Interviewer: How does a small protein grip a surface that mixes exposed hydrophobic side chains with many charged ones? That is the problem posed by a YwqK family antitoxin from Helicobacter didelphidarum, and our binder has 78 residues to solve it.

The target sequence: MMKKIAFIMIFGALSLQSVGYTSGVVVDSIKSSGDSSHSPECKNNEDKIKGCMERVYYSNGNLLREIPYKDGKIEGIKKEYHENGNLLREIPYKDDKRDGVEKRYGEDGSLRFSITFENGKAISGKCGNGKTIDSQKLRELWRLDKSRLGCD

The starting binder: MEEKLLKFIEENGLEEEKPLLLELFKEFIEKGVIVSEDDAPTNVDFISNKIAKNTSPDKAEKKAELFVDFLIKLKEEQ

In silico complex, binder last:
């Protein structure tokens, strides 16, 4: 029962999230150079079903986030950027869940770490210097200060 | 329950997010939504996306993580 309620809330919250982001992104969209030529910009929720890219921008006009949608769900590589325009992270999604290798970068463009996800769960990770991230830290990844992954 | 949320907001400097966090608190706690360690990464993603309209993704993620952790701990008190 509680899992069903949480699933409904997540489902409903995703709908609210999509509406809010769609409205803001469509109004404030500024296209950046990149591999988005094959996906139309999200203008409404119907576009998120057909397939589109939602973009969010900093107040300085730089791209903050790109979210690919298909069938009303996040599907593909979500990208986020530092305010200076450099890539912050790439997050592969499948069916609204992280699936594949997430990469995170510092403001200077250096790779901080990468985490492999399967069906929303972190299963392995590496620091930018090649050091393996401890499995206990992976289990607690969502609550850890990322500077404490042991990658320094 | 709401008093604990207001204290959490004050202690973590989350006043700018207060209207959003009050809304989410109703959705997660009052409607019986499960907030567990297994669901936390998904909940953090959802909440951070709502925060991040003018906040850097790192800061939005940290704020979302704090709130999800608060919700988990609050449920454990029951």
């Amino acid at each position: 029962m509680m899992k069903k309620i949480a699933f409904i809330m997540i489902f409903g919250a995703l709908s609210l999230q999509s509406v809010g982001y769609t409205s803001g992104v469509v109004v404030d969209s500024i296209k950046s150079s990149g591999d988005s030529s094959h996906s139309p910009e999200c203008k409404n929720n119907e576009d998120k079903i057909k397939g589109c890219m939602e973009r969010v921008y900093y107040s300085n006009g730089n791209l903050l986030r790109e979210i690919p949608y298909k069938d009303g769900k996040i599907e593909g590589i979500k990208k986020e950027y530092h305010e200076n325009g450099n890539l912050l992270r790439e997050i592969p999604y499948k069916d609204d869940k992280r699936d594949g290798v997430e990469k995170r970068y510092g403001e200077d463009g250096s790779l901080r770490f990468s985490i492999t996800f399967e069906n929303g769960k972190a299963i392995s990770g590496k620091c930018g210097n090649g050091k393996t991230i401890d499995s206990q830290k992976l289990r607690e990844l969502w609550r850890l200060d990322k500077s404490r992954l042991g990658c320094d | 329950m709401e008093e604990k949320l207001l204290k959490f907001i004050e202690e973590n400097g989350l006043e700018e997010e207060k209207p959003l966090l009050l809304e989410l608190f109703k959705e997660f706690i009052e409607k019986g939504v499960i907030v567990s360690e297994d669901d936390a990464p998904t909940n953090v993603d959802f909440i951070s996306n709502k925060i991040a309209k003018n906040t850097s993704p790192d800061k939005a993620e940290k704020k979302a993580e704090l709130f999800v952790d608060f919700l988990i701990k609050l449920k454990e008190e029951q």

Designer: All structures and binding effects here are computational predictions, not measurements. At the start, binder helices 3 and 4 surround target W142, while acidic side chains pair with the target's arginines and lysines. Each candidate carries mutations in the binder and is compared with the reference, the best design so far.

Interviewer: If you try E27Q, what do you anticipate for binding?

Designer: Essentially no predicted change. In helix 2, E27 has no steady contact, and the neutral glutamine only grazes target F11 and L14.

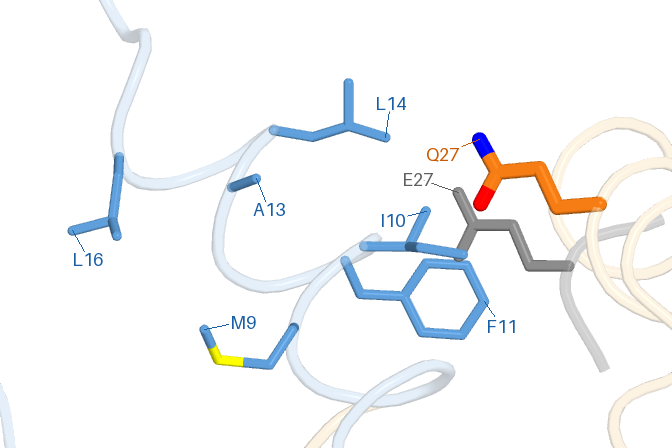
E27Q near target F11 and L14, with the old side chain gray, the new one orange and target residues blue. The close-ups each come from a single predicted structure, whose polar contacts are dashed; the discussion ignores those that don't recur across predictions.

Interviewer: Would you keep or drop A40L with P57E?

Designer: Drop it; predicted binding suffers. In the reference, A40 rests on target W142 and P57 on target L64, E80 and L88. The mutant cannot be placed reliably, so contacts explain neither mutation's share.

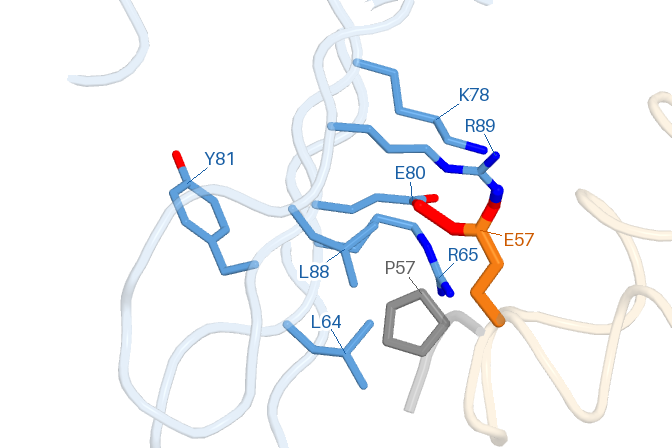
P57E with target L64, E80 and L88.

Interviewer: Would E27F make a stronger or weaker candidate?

Designer: Neither; it is modelled as equivalent. The ring finds target F7 and the binder shifts, but this new hydrophobic contact brings no evident gain.

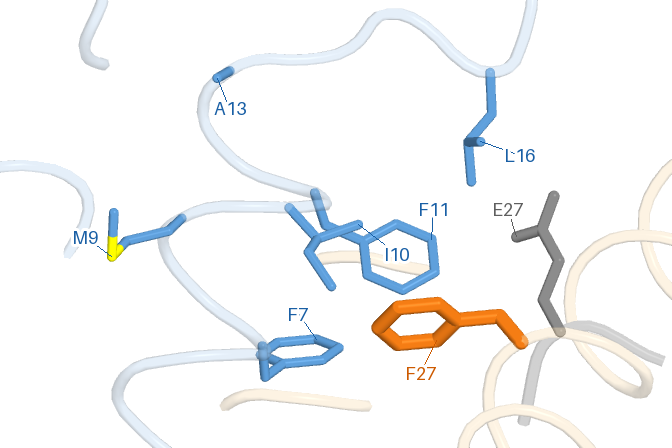
E27F with target F7, I10 and F11.

Interviewer: Might A40M bind more poorly?

Designer: No, similar binding is expected. Like alanine, methionine in helix 3 lies against target W142. The binder moves, with D69 gaining packing on target R143 and V68 leaving W142, perhaps an even trade.

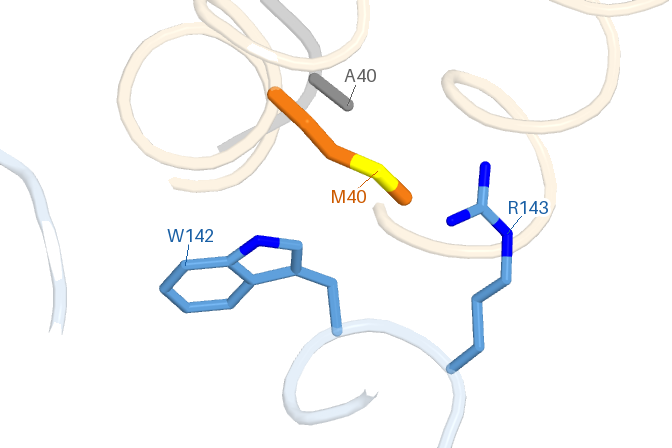
A40M with target W142 and R143.

Interviewer: What's the outcome of I34D with A52G?

Designer: A predicted improvement, and this becomes the reference. Loop residue I34 only brushed target K3. Aspartate forms a salt bridge with target K4, touches M2 and makes a backbone hydrogen bond to K3, while binder F28, K31 and V33 gain contacts in a shifted pose. Position 52 stays marginal. An acid plausibly suits this lysine-rich stretch, though neither mutation is isolated.

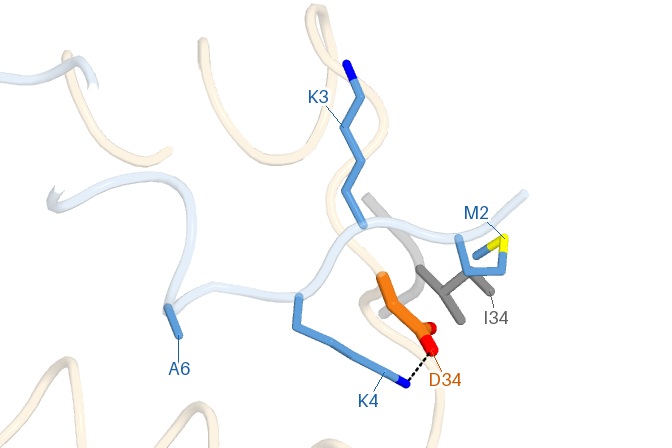
I34D with target M2, K3 and K4.

Interviewer: What do you anticipate from N49Q with E65K?

Designer: Little computed change. In helix 3, N49 packs on target I67 and hydrogen-bonds to K78, whereas the longer glutamine only skims them. In helix 4, lysine gives up E65's salt bridge to target K146, but still covers W142 and hydrogen-bonds to the backbone of L141 and L144.

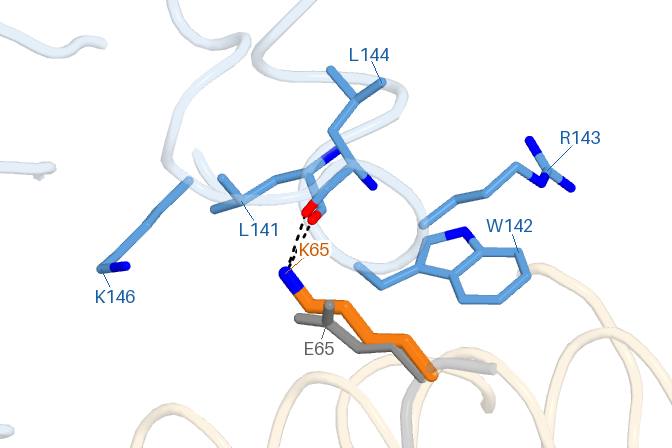
E65K with target L141, W142, L144 and K146.

Interviewer: Keep or drop E65K alone?

Designer: Either way; predicted binding holds, so the reference stays. Lysine puts a like charge beside target K146, and two other salt bridges go. Its backbone hydrogen bonds and continued packing on target W142 may compensate.

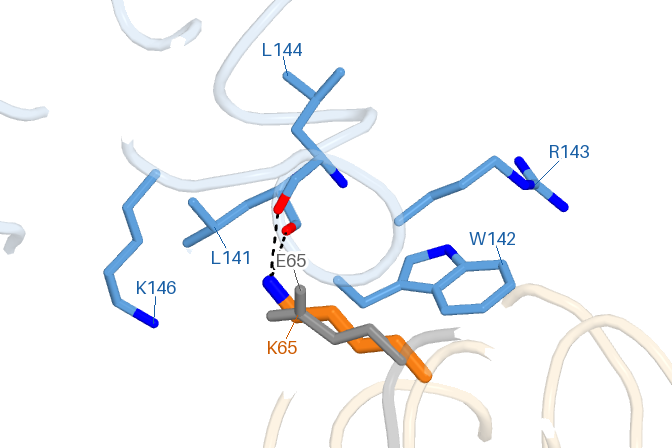
E65K alone, with target W142, R143 and K146.

Interviewer: Is N43P with N49Q stronger or weaker?

Designer: Weaker, by prediction. Position 43 moves from target I5 to F7, glutamine again loses the bond to target K78, and the shifted binder sheds the contacts that F28, K31 and V33 had gained. N49Q was tolerated beside E65K, so I suspect the proline, which can disturb a helix, but it is not isolated.

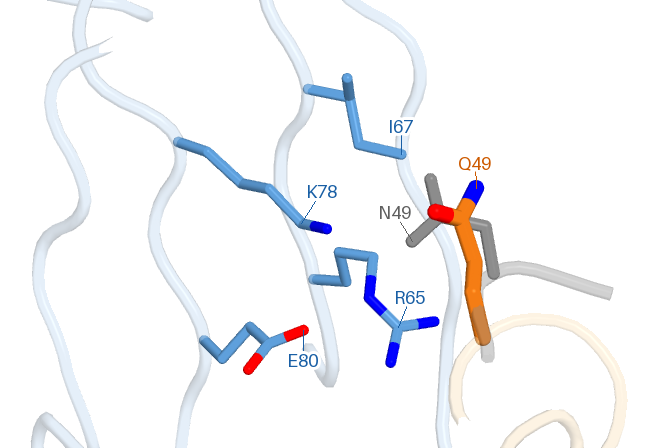
N49Q with target R65, I67 and K78.

Interviewer: Might F46H with S56T bind more poorly?

Designer: No, it is expected to bind better and becomes the reference. F46, in helix 3, lay on target I5 and M9. Histidine keeps I5, reaches I74 and hydrogen-bonds to D96, which phenylalanine cannot do. Loop position 56 merely brushes target Y58, before and after.

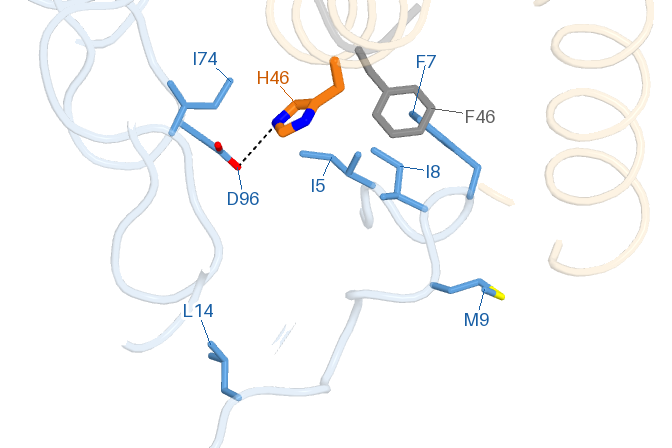
F46H with target I5, M9, I74 and D96.

Interviewer: What's the outcome of the reversal, H46F?

Designer: A reduction in predicted binding. Phenylalanine returns to target I5 and M9, giving up I74 and the bond to D96. Since T56 stays, this isolates the histidine's value, which may come from being both a ring and a hydrogen-bonding group.

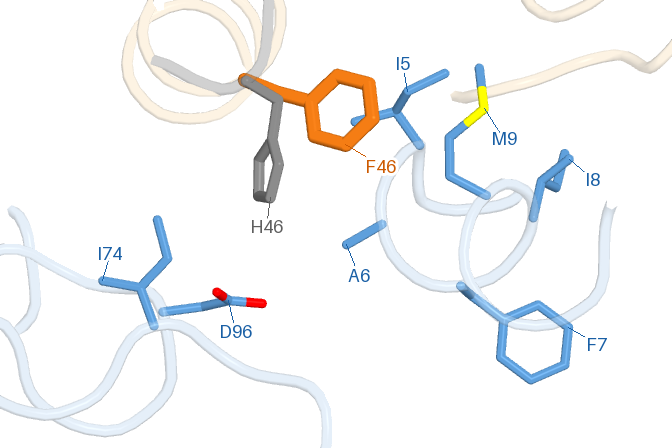
H46F with target I5, M9, I74 and D96.

Interviewer: If you try E37H with K50F, what do you anticipate?

Designer: A predicted decline. Loop residue E37 trades its salt bridge with target R143 for histidine packing on W142. Neither lysine nor phenylalanine at 50 has a steady partner. The lost charge pair is a plausible cause, though the two effects are not separated.

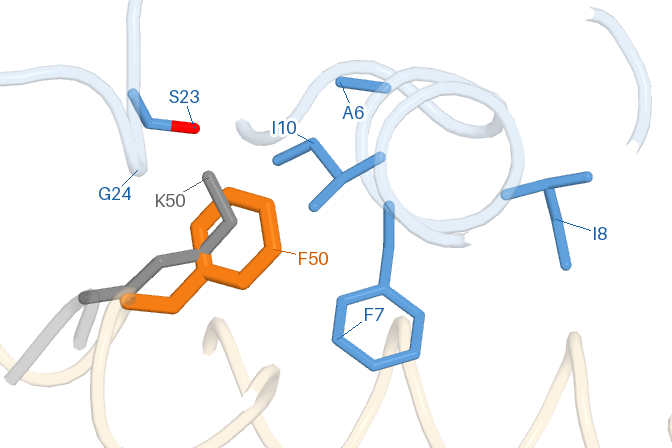
K50F with target F7, I8 and I10.

Interviewer: Would you keep E65T?

Designer: It makes little difference to modelled binding, so the reference stands. Threonine loses the salt bridge to target K146 but still packs on W142. Binder E61 switches from target R104 to K146, perhaps filling in.

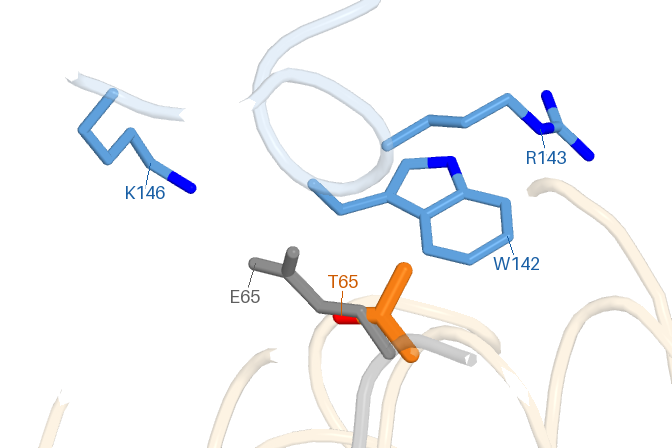
E65T with target W142, R143 and K146.

Interviewer: Would P41F be stronger or weaker?

Designer: Stronger, the prediction says, and it is the new reference. Proline in helix 3 touched only target W142. Phenylalanine keeps that contact and extends to R98, F117, A122 and L141, so it probably fills a largely hydrophobic pocket that proline left open. Binder D45 also gains a salt bridge to target K78.

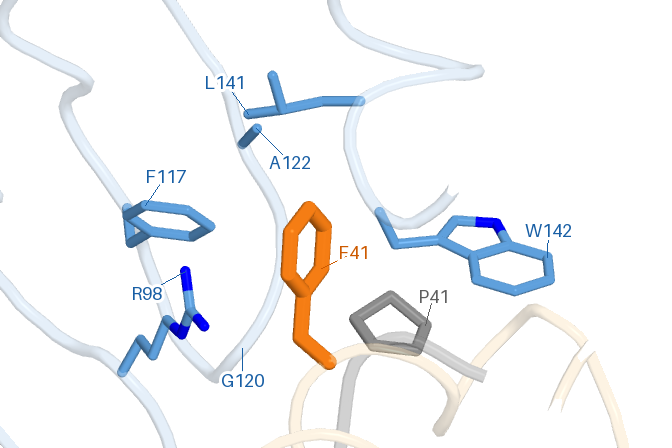
P41F with target R98, F117, A122, L141 and W142.

Interviewer: Might D39M with N49F bind more poorly?

Designer: Yes, far poorer binding is expected. Loop residue D39 loses its salt bridge to target K97 and its contact with K4. F49 packs on target I67, I74, K78 and Y93, but cannot keep asparagine's hydrogen bond to K78. The binder shifts, and D45 loses K78 too. Crowding that lysine with a nonpolar ring may be costly, though either mutation could contribute.

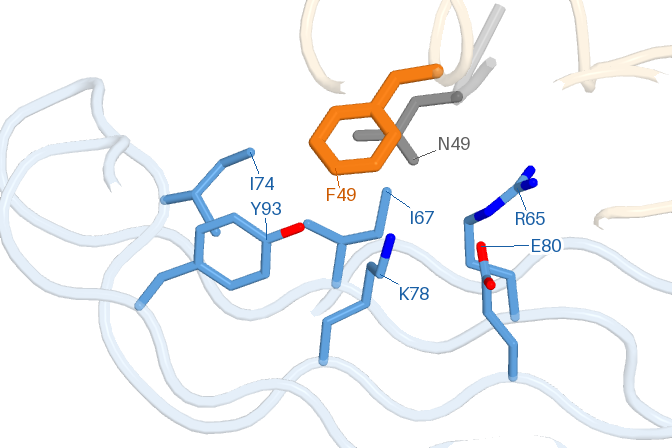
N49F with target I67, I74, K78 and Y93.

Interviewer: What's the outcome of K50S?

Designer: No meaningful predicted shift. In this reference, K50 hydrogen-bonds to the backbone of target F11. Serine makes no steady contact, so that bond seems dispensable.

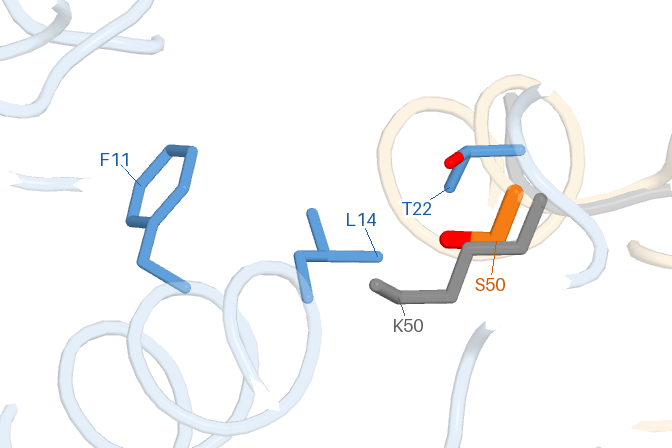
K50S with target F11 and L14.

Interviewer: What do you anticipate from A40L with K53Y?

Designer: A decline in computed binding. Leucine still meets target W142, and tyrosine in the loop settles on target V56, which lysine only grazed. However, the salt bridges from binder E37 to target R143 and binder D45 to target K78 disappear. Both candidates containing A40L fare worse while A40M is tolerated, hinting that branching fits poorly, but leucine never appears alone.

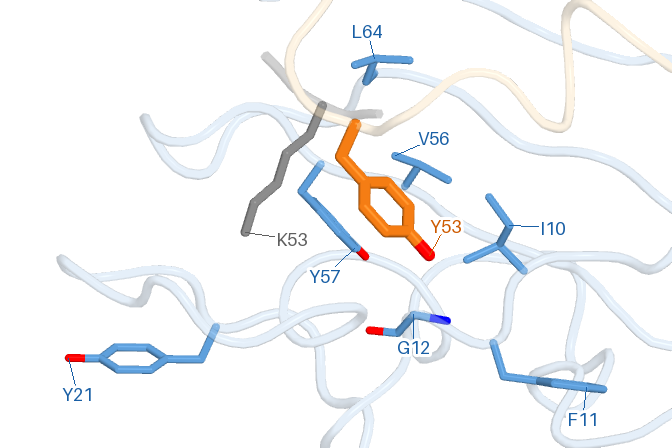
K53Y with target V56, Y57 and L64.

Interviewer: Keep or drop L71I?

Designer: Either would do, as predicted binding is similar; the reference stays. This helix 4 leucine hardly reaches target F7, and isoleucine has no steady contact, so little seems at stake.

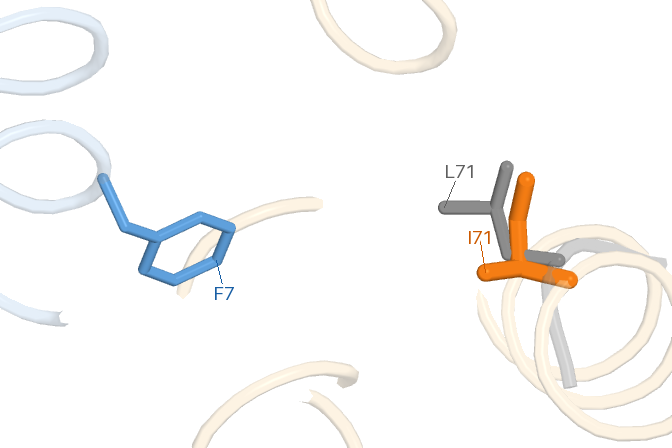
L71I with target F7.

Interviewer: Is E65D stronger or weaker?

Designer: It is predicted to be weaker. The shorter acid keeps the salt bridge to target K146 but loses packing on W142 and R143, and binder F41 slips off target A122. Lysine and threonine both kept W142 and were tolerated in earlier references, which suggests that covering the tryptophan matters more here than charge.

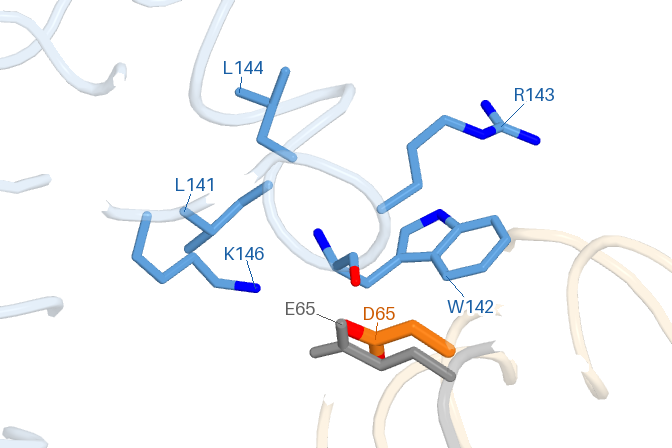
E65D with target W142, R143 and K146.

Interviewer: Might E27D with D39R bind more poorly?

Designer: No, binding is expected to be similar. E27, which by now rests on target I10, loses that contact, and arginine abandons D39's contacts with target K4 and K97. Both seem dispensable, which points toward N49F in the earlier large decline without proving it.

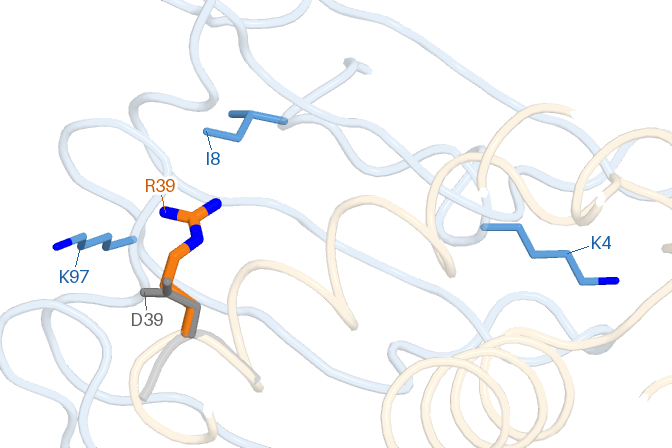
D39R with target K4, I8 and K97.

Interviewer: Which design comes out best overall?

Designer: The one carrying I34D, P41F, F46H, A52G and S56T. It has a confidently modelled interface and far better predicted binding than the start.

Its sequence: MEEKLLKFIEENGLEEEKPLLLELFKEFIEKGVDVSEDDAFTNVDHISNKIGKNTTPDKAEKKAELFVDFLIKLKEEQ

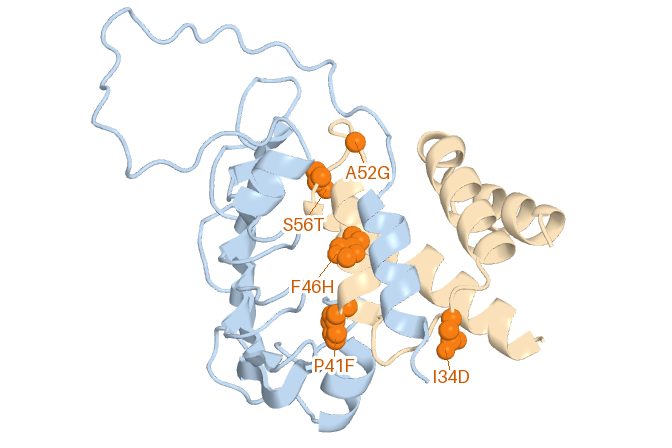
The final complex, with the target pale blue, the binder pale orange and side chains that differ from the start as orange spheres.

Interviewer: So what does this target want from a binder?

Designer: The predictions favor enclosing target W142, using binder A40, V68, I72, a side chain at 65 that packs against it, and an aromatic at 41 that also fills the neighboring pocket. Around that core they favor acids facing the target's basic residues: E37 and D69 to R143, D45 to K78 and R98, D58 to R104 and R112, and E61 to R89 and R104. Binder P57 supplies a compact contact with target L64 and L88, and N49 a hydrogen bond to target K78.

They also favor histidine over phenylalanine at 46, and the D34 and G52 pair. The reasons are less certain, because in the final model H46 packs on target I8 and F11 without the D96 bond, and D34 has no steady contact. Positions 27, 50 and 71 look tolerant.

Avoid aspartate at 65. Be wary of leucine at 40, proline at 43, phenylalanine at 49 and losing the acid at 37, though each of those appears only alongside another mutation.